# Substitutions in an antibody Fv designed against ribosomal protein L14e

The target was the archaeal 50S ribosomal protein L14e.

Target sequence: MIIMEIGRVCIKTKGREAGQKVVVLSDVKSGKVLVDGEKVKRKECNVLHLFPLKDKVSVGKDAKHEEVVKVLKG

Starting Fv, numbered sequentially along each chain: VH: QVQLVQSGAEVKKPGASVKVSCKASGYTFTSQDINWVRQATGQGLEWMGWIFPKFGLTGYAQKFQGRVTMTRNTSISTAYMELSSLRSEDTAVYYCARDHEELDLWVFSYWGQGTTVTVSS VL: QSVLTQPPSVSAAPGQKVTISCSGSSSSTDFDGVSWYQQLPGTAPKLLIYDDNKRPSGIPDRFSGSKSGTSATLGITGLQTGDEADYYCGTEGLSLNEPHVFGGGTKLTVL

Predicted structure:
């Protein structure tokens, strides 16, 4: 089962950033998670605007942007 | 300017399938979801599902799980909705709709003209 | 069986104003990003209002939207006979298998 959790790789499906990969950096709170990606600035994002992929990467909630970019490319 | 042009009206018998097309122009087809919404005569709007064309990602309303398939052909900027095991209750106008490209919201800014599907014996 | 409740019909005379309500359940929806669609007879729906109160280009300011809690309102002033249509609210849903929920619709009659 694919779960929205820290390290989950998602496709953002809404807005100008649609099609970009992001990594989830928080637990779900009020239907939102913190995300970050190579071309997506770190921000809260409604889980309905994300499509979770089977991929999960090893990052912590305090990962820096460059760490997030490295794991998305690896 | 964004346009969604749908295939023509269909008449089908119960138990058959129908495949409606939605050709997009005026934007980058792969960049935004296409949603399918139907409306029976004198009834409200009924959301059926979505497809994100870049990766072919889909989600379907529970009511249509197992009977609906949404696909696309990115080389001709066309989305498809196929509904199988048709019943008379599937008689409706079927719309494709695209979300707003700048909003992080499920909002349908552009609609096709609709395709009437009639299921009768 | 819509989770968003709208009155089935409303009516008013030309030149008057009307409001159309849209109510959701406080326990089952975020009621976030309310939209309104106009469907003129025999045509596809058309977006009138998005993100609670914003108008797409080309929608006159006599159409307005507002939201409070799990209730939203479409306001139409200076009614014209051409406003006679079905009006649907919509909002964010709860899952990728129902990411958008429509109201049941309201028929506006201009007498």
């Amino acid at each position: 089962m694919i779960i929205m959790e820290i390290g989950r790789v998602c496709i953002k499906t809404k807005g100008r950033e649609a099609g970009q990969k992001v990594v989830v950096l928080s637990d779900v709170k009020s239907g939102k998670v913190l995300v970050d990606g190579e071309k997506v600035k770190r921000k809260e994002c409604n889980v309905l605007h994300l499509f979770p992929l089977k991929d999960k990467v090893s990052v912590g909630k305090d990962a820096k942007h460059e760490e997030v970019v490295k794991v998305l490319k690896g | 300017q964004v346009q969604l042009v749908q295939s023509g009206a269909e008449v089908k018998k119960p138990g058959a399938s129908v495949k409606v097309s939605c050709k997009a122009s005026g934007y980058t087809f792969t960049s935004q979801d296409i949603n399918w919404v139907r409306q029976a005569t004198g009834q409200g709007l009924e959301w059926m599902g979505w497809i994100f064309p870049k990766f072919g990602l889909t989600g379907y309303a529970q009511k249509f799980q197992g009977r609906v398939t949404m696909t696309r052909n990115t080389s001709i900027s066309t989305a498809y909705m196929e509904l199988s095991s048709l019943r008379s209750e599937d008689t409706a106008v079927y719309y494709c709709a695209r979300d707003h490209e700048e909003l992080d919201l499920w909002v349908f800014s552009y609609w096709g003209q609709g395709t009437t599907v009639t299921v009768s014996s | 069986q819509s989770v968003l409740t709208q009155p089935p019909s409303v009516s008013a005379a030309p030149g008057q104003k009307v409001t159309i309500s849209c109510s959701g359940s406080s326990s089952s929806t975020d009621f976030d990003g309310v939209s309104w669609y106009q469907q003129l007879p025999g045509t596809a729906p058309k977006l009138l209002i998005y993100d609670d109160n914003k108008r797409p280009s080309g929608i006159p300011d006599r159409f307005s939207g507002s939201k409070s809690g799990t209730s939203a309102t479409l306001g139409i002033t200076g009614l014209q006979t051409g406003d006679e249509a079905d009006y649907y609210c919509g909002t964010e849903g709860l899952s990728l298998n129902e990411p958008h929920v429509f109201g049941g619709g309201t028929k506006l009659t201009v007498l």

All structures and effects on binding were computed from predictions of the interface, and none was measured.

## Light-chain Leu96Ile and Pro99Asn

Adding light-chain Leu96Ile and Pro99Asn, both in CDR-L3, was predicted to make binding weaker. Neither this candidate nor the starting design could be placed reliably on the target, so no contacts explained the difference. The starting design was retained.

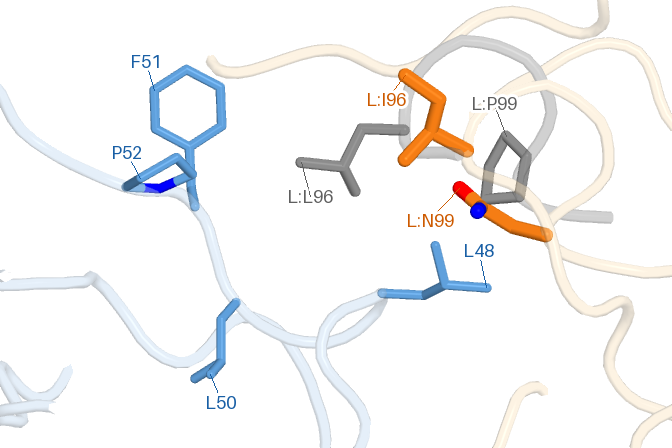
Light-chain Leu96Ile and Pro99Asn near target Leu48, Leu50, Phe51 and Pro52, with old side chains in gray, new ones in orange and target residues in blue. Throughout, dashed lines are the polar contacts of just the one model drawn; the text goes by what most predictions agree on, which may be fewer bonds.

## Heavy-chain Gln32Leu, Glu102Asp and Trp106Phe

Calculations indicated that heavy-chain Gln32Leu, Glu102Asp and Trp106Phe together disfavored complex formation. They removed an amide from CDR-H1 and shrank an acidic and an aromatic side chain in CDR-H3. The binding mode stayed uncertain, leaving the cause unknown, and the candidate was dropped.

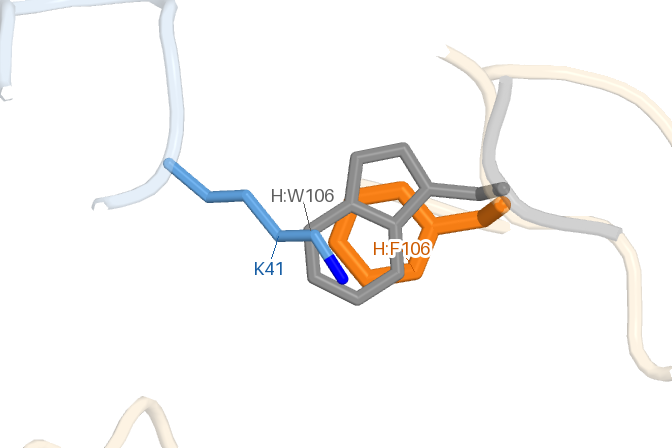
Heavy-chain Trp106Phe near target Lys41, with the previous binder superimposed on the candidate's pose.

## Heavy-chain Leu57Tyr, Glu102Trp and Asp104Gln

With heavy-chain Leu57Tyr, Glu102Trp and Asp104Gln, interaction with the target was predicted to be less favorable. Besides enlarging a CDR-H2 side chain, the set removed two negative charges from CDR-H3. That may have suited a lysine-rich target poorly, but there was no dependable structure to check. The starting design stood.

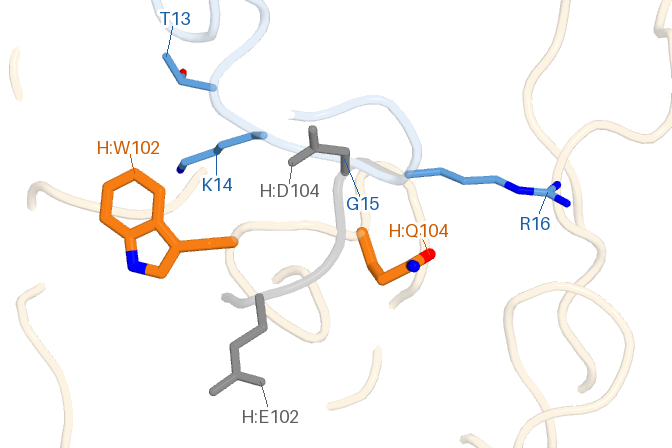
Heavy-chain Asp104Gln and Glu102Trp near target Thr13, Lys14, Gly15 and Arg16, with the previous binder superimposed on the candidate's pose.

## Heavy-chain Phe52His

Introducing heavy-chain Phe52His was expected to weaken binding. It made a CDR-H2 ring smaller and more polar, but the complex was too uncertain to interpret, and phenylalanine was kept.

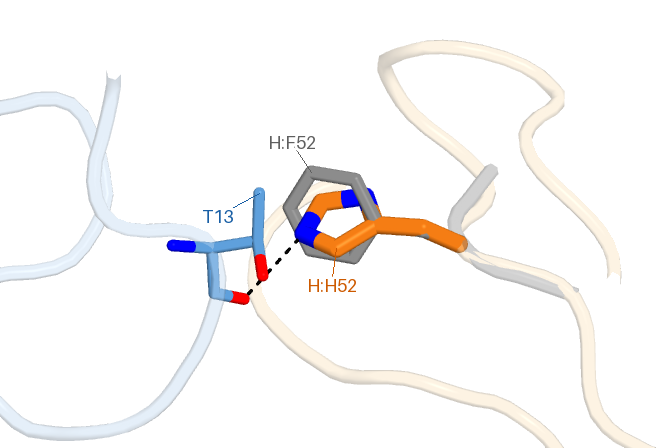
Heavy-chain Phe52His near target Thr13, with the previous binder superimposed on the candidate's pose.

## Heavy-chain Leu105Ala

Calculations indicated that heavy-chain Leu105Ala strongly favored complex formation. The Fv now adopted a well-defined pose, in which this CDR-H3 alanine only grazed target Lys14 and His49. Since alanine contributed so little contact, the gain probably came from removing a bulky side chain that had obstructed the approach or the conformation of the loop. This candidate became the best design so far.

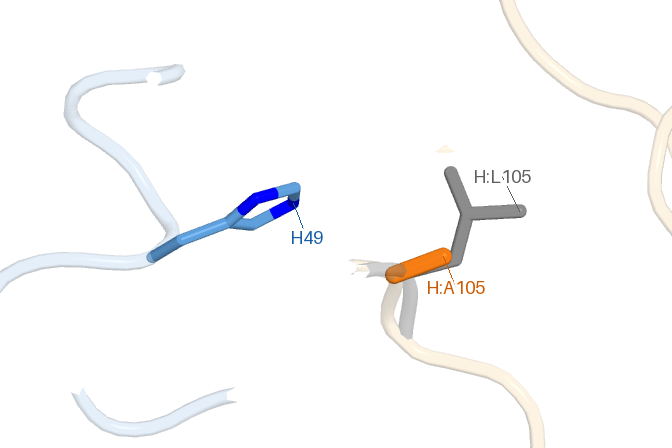
Heavy-chain Leu105Ala beside target His49.

## Heavy-chain Leu57Gly and light-chain Leu94Ile

With heavy-chain Leu57Gly and light-chain Leu94Ile, the predicted interaction was far less favorable. Heavy-chain Leu57 had rested against target Ile11 and Phe51, whereas light-chain Leu94 had only brushed target Leu48. The candidate had no reliable pose. Glycine would leave the hydrophobic Ile11 and Phe51 less covered, making it the likelier cause, although the substitutions were not separated. Both were discarded.

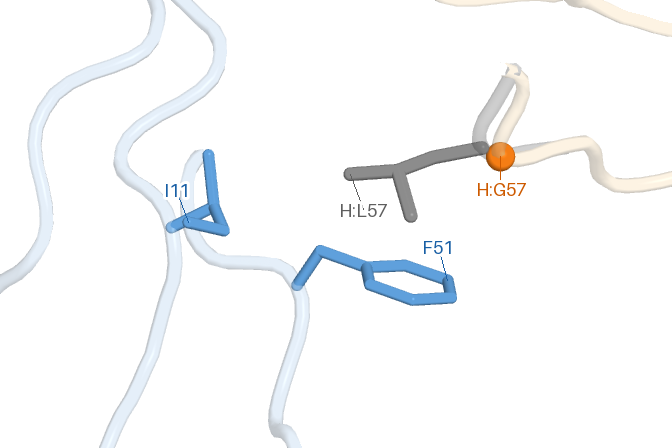
Heavy-chain Leu57Gly beside target Ile11 and Phe51.

## Heavy-chain Phe55Tyr and light-chain Leu96Ile

Adding heavy-chain Phe55Tyr and light-chain Leu96Ile was predicted to make binding tighter. In CDR-H2, tyrosine preserved the ring's packing against target Ile11 and Gly19 and added a hydrogen bond to the Gly19 backbone. The light-chain isoleucine lay against target Leu48, as leucine had, while heavy-chain Trp106 lost its hydrogen bond to the backbone of that target residue.

Glycine leaves its backbone accessible to a hydroxyl group, so the new bond was a plausible source of the gain, though neither substitution was tested alone in this background. Both were carried forward.

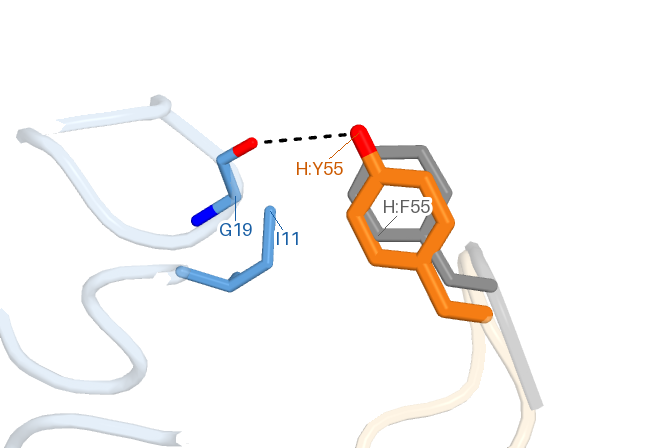
Heavy-chain Phe55Tyr beside target Ile11 and Gly19.

## Light-chain Pro99Val

In the calculations, light-chain Pro99Val strongly disfavored complex formation. Proline had packed against target Leu48, but valine made no consistent contact, and light-chain Ile96 also lost its packing there. Heavy-chain Trp106 regained its hydrogen bond to the Leu48 backbone, which did not compensate. The rigid proline ring probably shaped CDR-L3 around the target leucine, and it was retained.

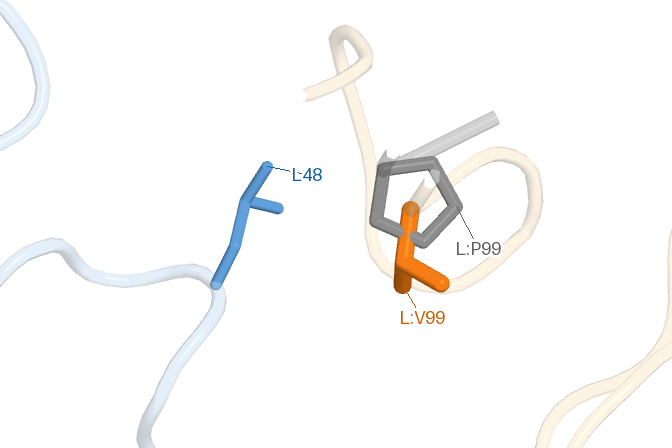
Light-chain Pro99Val beside target Leu48.

## Heavy-chain Val107Leu and light-chain Ser95Asn

With heavy-chain Val107Leu and light-chain Ser95Asn, the modelled interaction was essentially unaffected. Neither valine nor leucine at heavy-chain position 107 engaged the target consistently, and the light-chain asparagine, like serine, only skimmed target Leu48. The hydrogen bond from heavy-chain Trp106 to the target Leu48 backbone returned without evident benefit. The best design so far was unchanged.

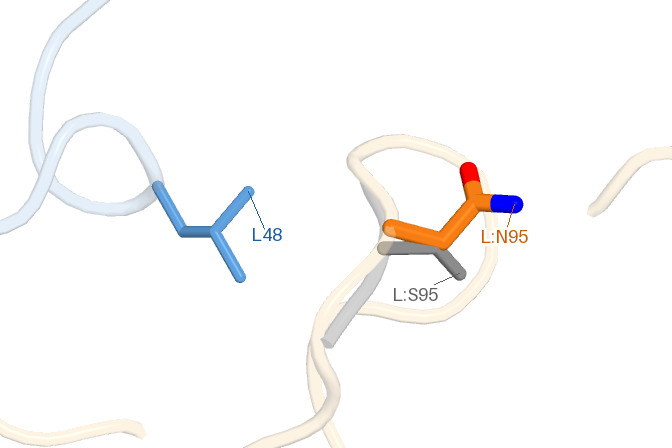
Light-chain Ser95Asn beside target Leu48.

## Heavy-chain Asp33Val and Glu101Lys with light-chain Ser95Asn

Adding heavy-chain Asp33Val and Glu101Lys with light-chain Ser95Asn was expected to tighten binding. In CDR-H1, position 33 exchanged a salt bridge to target Lys14 for packing against Thr13, and heavy-chain Phe52 gained contact with target Ile11 and Thr13. Heavy-chain residue 101 kept its hydrogen bond to target Arg16, which joined the backbones and so survived the charge reversal. Light-chain Asn95 stayed marginal to target Leu48.

Better nonpolar packing may therefore have outweighed the lost salt bridge, although the contribution of valine was not isolated. All three substitutions were carried forward.

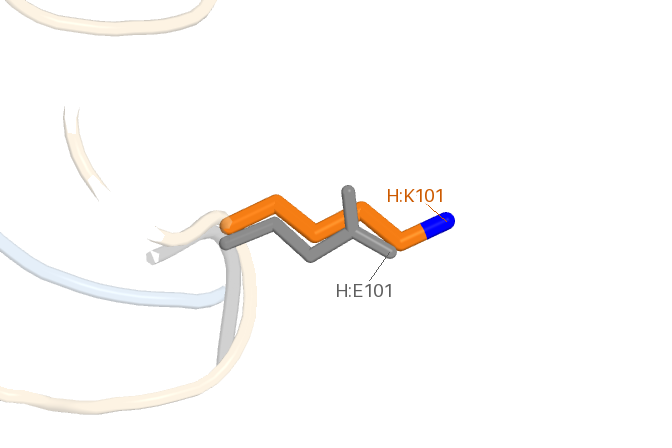
Heavy-chain Glu101Lys, with no target residue near enough to be drawn.

## Heavy-chain Lys101Glu and Trp106Phe with light-chain Gly93Glu

Calculations indicated that heavy-chain Lys101Glu and Trp106Phe with light-chain Gly93Glu favored complex formation. The restored heavy-chain Glu101 maintained the backbone bond to target Arg16, and phenylalanine lay against target Lys14 as tryptophan had. Light-chain residue 93 still scarcely reached target Leu48.

The contact changes arose elsewhere. Light-chain Glu92 and Leu94 gained packing against target His49 and Gly31, respectively, while heavy-chain Trp50 lost its packing against target Thr13 and light-chain Ile96 against target Leu48. The smaller ring may have let CDR-L3 settle differently, but these mixed changes identified no single cause. The candidate became the best design so far.

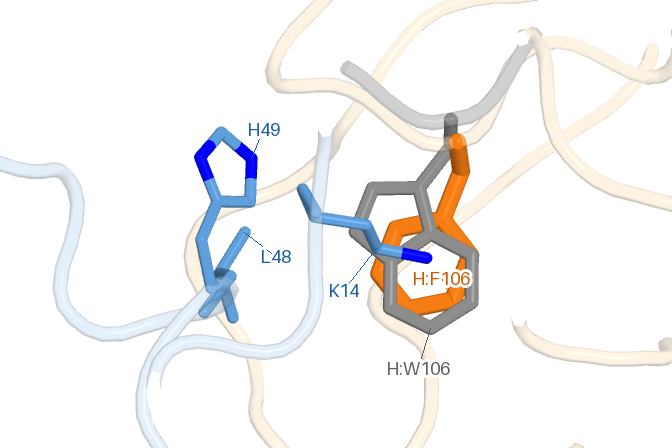
Heavy-chain Trp106Phe among target Lys14, Leu48 and His49.

## Heavy-chain Ser31Asn, Asp99Asn and Asp104Gln

With heavy-chain Ser31Asn, Asp99Asn and Asp104Gln, interaction was predicted to be strongly disfavored. Ser31 had made only glancing contact with target Ala18, but the CDR-H3 aspartates had been closely engaged. Both packed against target Lys14, with Asp99 forming a salt bridge to it and Asp104 bridging to target Lys12 and Lys43. Amides can form hydrogen bonds but cannot balance the charge of lysine, which probably explained why the candidate lacked a defined pose. It was not retained.

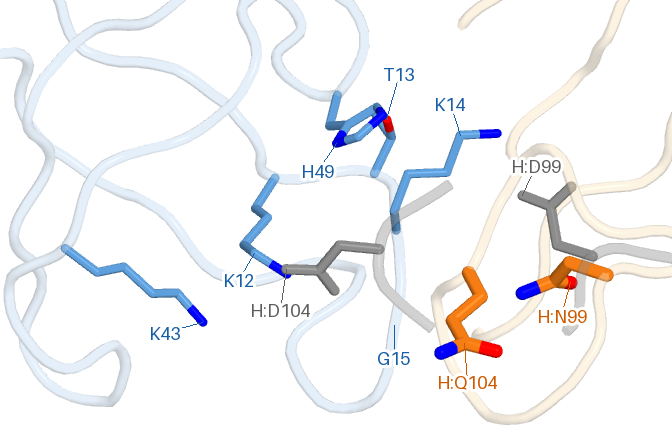
Heavy-chain Asp104Gln and Asp99Asn, overlaid on the earlier design's pose, near target residues including Lys12, Lys14 and Lys43.

## Heavy-chain Asp104Tyr

Introducing heavy-chain Asp104Tyr was predicted to make binding far weaker. The Fv could no longer be positioned with confidence. Aspartate had sat near the like-charged target Glu17, but its salt bridges to target Lys12 and Lys43 apparently outweighed that repulsion. Both the lost charge and the bulk of tyrosine may have contributed, and aspartate was kept.

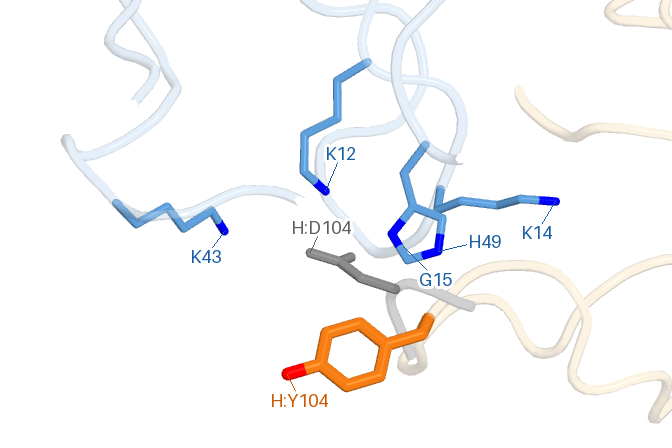
Heavy-chain Asp104Tyr, overlaid on the earlier design's pose, near target Lys12, Lys14, Gly15, Lys43 and His49.

## Heavy-chain Gln32Leu, Val33Ala and Phe106Trp

According to the calculations, heavy-chain Gln32Leu, Val33Ala and Phe106Trp disfavored complex formation. Leucine lost glutamine's hydrogen bond to the target Gly15 backbone, alanine no longer reached target Thr13, and tryptophan preserved the contact with target Lys14. Heavy-chain Phe52 also lost its packing against target Ile11 and Thr13, and heavy-chain Glu101 its backbone bond to target Arg16.

Renewed contact between heavy-chain Trp50 and target Thr13, and a hydrogen bond from light-chain Glu92 to target Asn46, did not offset these losses. The extra Phe52 packing had now appeared and disappeared with Val33, suggesting that valine supported it. The candidate was set aside.

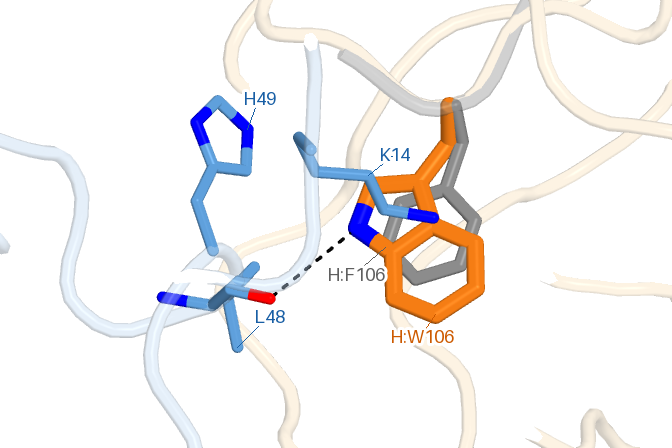
Heavy-chain Phe106Trp among target Lys14, Leu48 and His49.

## Heavy-chain Val33Gln, Trp50Leu and Phe52Ser

With heavy-chain Val33Gln, Trp50Leu and Phe52Ser, the computed interaction was much less favorable. Val33 had covered target Thr13, Trp50 had met target Phe51, and Phe52 had spanned target Ile11, Thr13, Ala18 and Gly19. No dependable pose remained, presumably because smaller or more polar side chains dismantled this largely nonpolar surface. Their separate effects were unresolved, and none was kept.

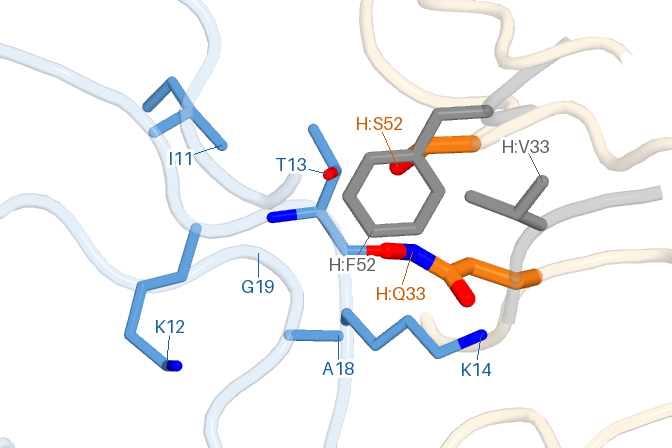
Heavy-chain Phe52Ser and Val33Gln near target residues including Ile11, Thr13, Ala18 and Gly19.

## Heavy-chain Asp104Trp and Phe106Tyr with light-chain Leu94Gln

Adding heavy-chain Asp104Trp and Phe106Tyr with light-chain Leu94Gln was expected to weaken binding greatly. These substitutions removed the acid paired with target Lys12 and Lys43, added a hydroxyl to the ring beside target Lys14, and made polar a side chain that had packed against target Gly31 and Leu48. The binding mode became uncertain. Given the result for Asp104Tyr, replacing the aspartate could have been sufficient. The candidate was discarded.

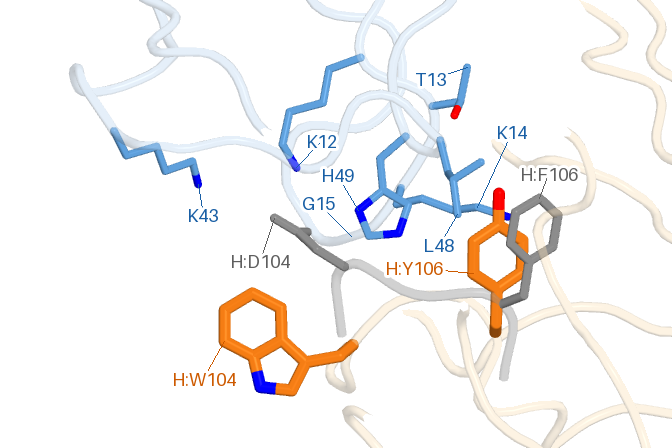
Heavy-chain Asp104Trp and Phe106Tyr, overlaid on the earlier design's pose, near target residues including Lys12, Lys14, Lys43 and Leu48.

## The final design and the preferences of the target

The best design overall carried heavy-chain Asp33Val, Phe55Tyr, Leu105Ala and Trp106Phe with light-chain Gly93Glu, Ser95Asn and Leu96Ile. Its interface was modelled with confidence, and its predicted binding was far better than that of the starting design.

Final Fv: VH: QVQLVQSGAEVKKPGASVKVSCKASGYTFTSQVINWVRQATGQGLEWMGWIFPKYGLTGYAQKFQGRVTMTRNTSISTAYMELSSLRSEDTAVYYCARDHEELDAFVFSYWGQGTTVTVSS VL: QSVLTQPPSVSAAPGQKVTISCSGSSSSTDFDGVSWYQQLPGTAPKLLIYDDNKRPSGIPDRFSGSKSGTSATLGITGLQTGDEADYYCGTEELNINEPHVFGGGTKLTVL

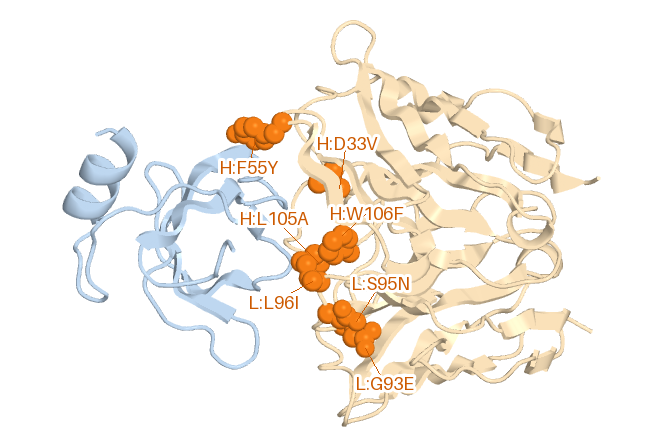
The final complex, with the target in pale blue, the binder in pale orange and side chains that differ from the start as orange spheres.

The predictions favored an acidic CDR-H3 facing the target's basic residues: heavy-chain Asp99 with Lys14, Glu102 with Arg16, and Asp104 with Lys12 and Lys43. Of these, only Asp104 was tested alone. The loop fared best with a small alanine at position 105 and an aromatic ring at 106, where phenylalanine accompanied the better results once a pose was established. Position 101 bonded through its backbone with either charge.

Around target Ile11, Thr13, Gly19 and Phe51, the predictions favored hydrophobic and aromatic cover from heavy-chain Val33, Trp50, Phe52, Tyr55 and Leu57, with Tyr55 and Gln32 hydrogen-bonding to the backbones of target Gly19 and Gly15, respectively. On the light chain, nonpolar Leu94 and Pro99 packed against target Leu48, while Glu92 hydrogen-bonded to target His49.

The changes to avoid, on the same computed evidence, were restoring bulk at heavy-chain position 105, replacing the CDR-H3 aspartates with neutral or large residues, stripping the hydrophobic side chains from CDR-H2, and removing light-chain Pro99.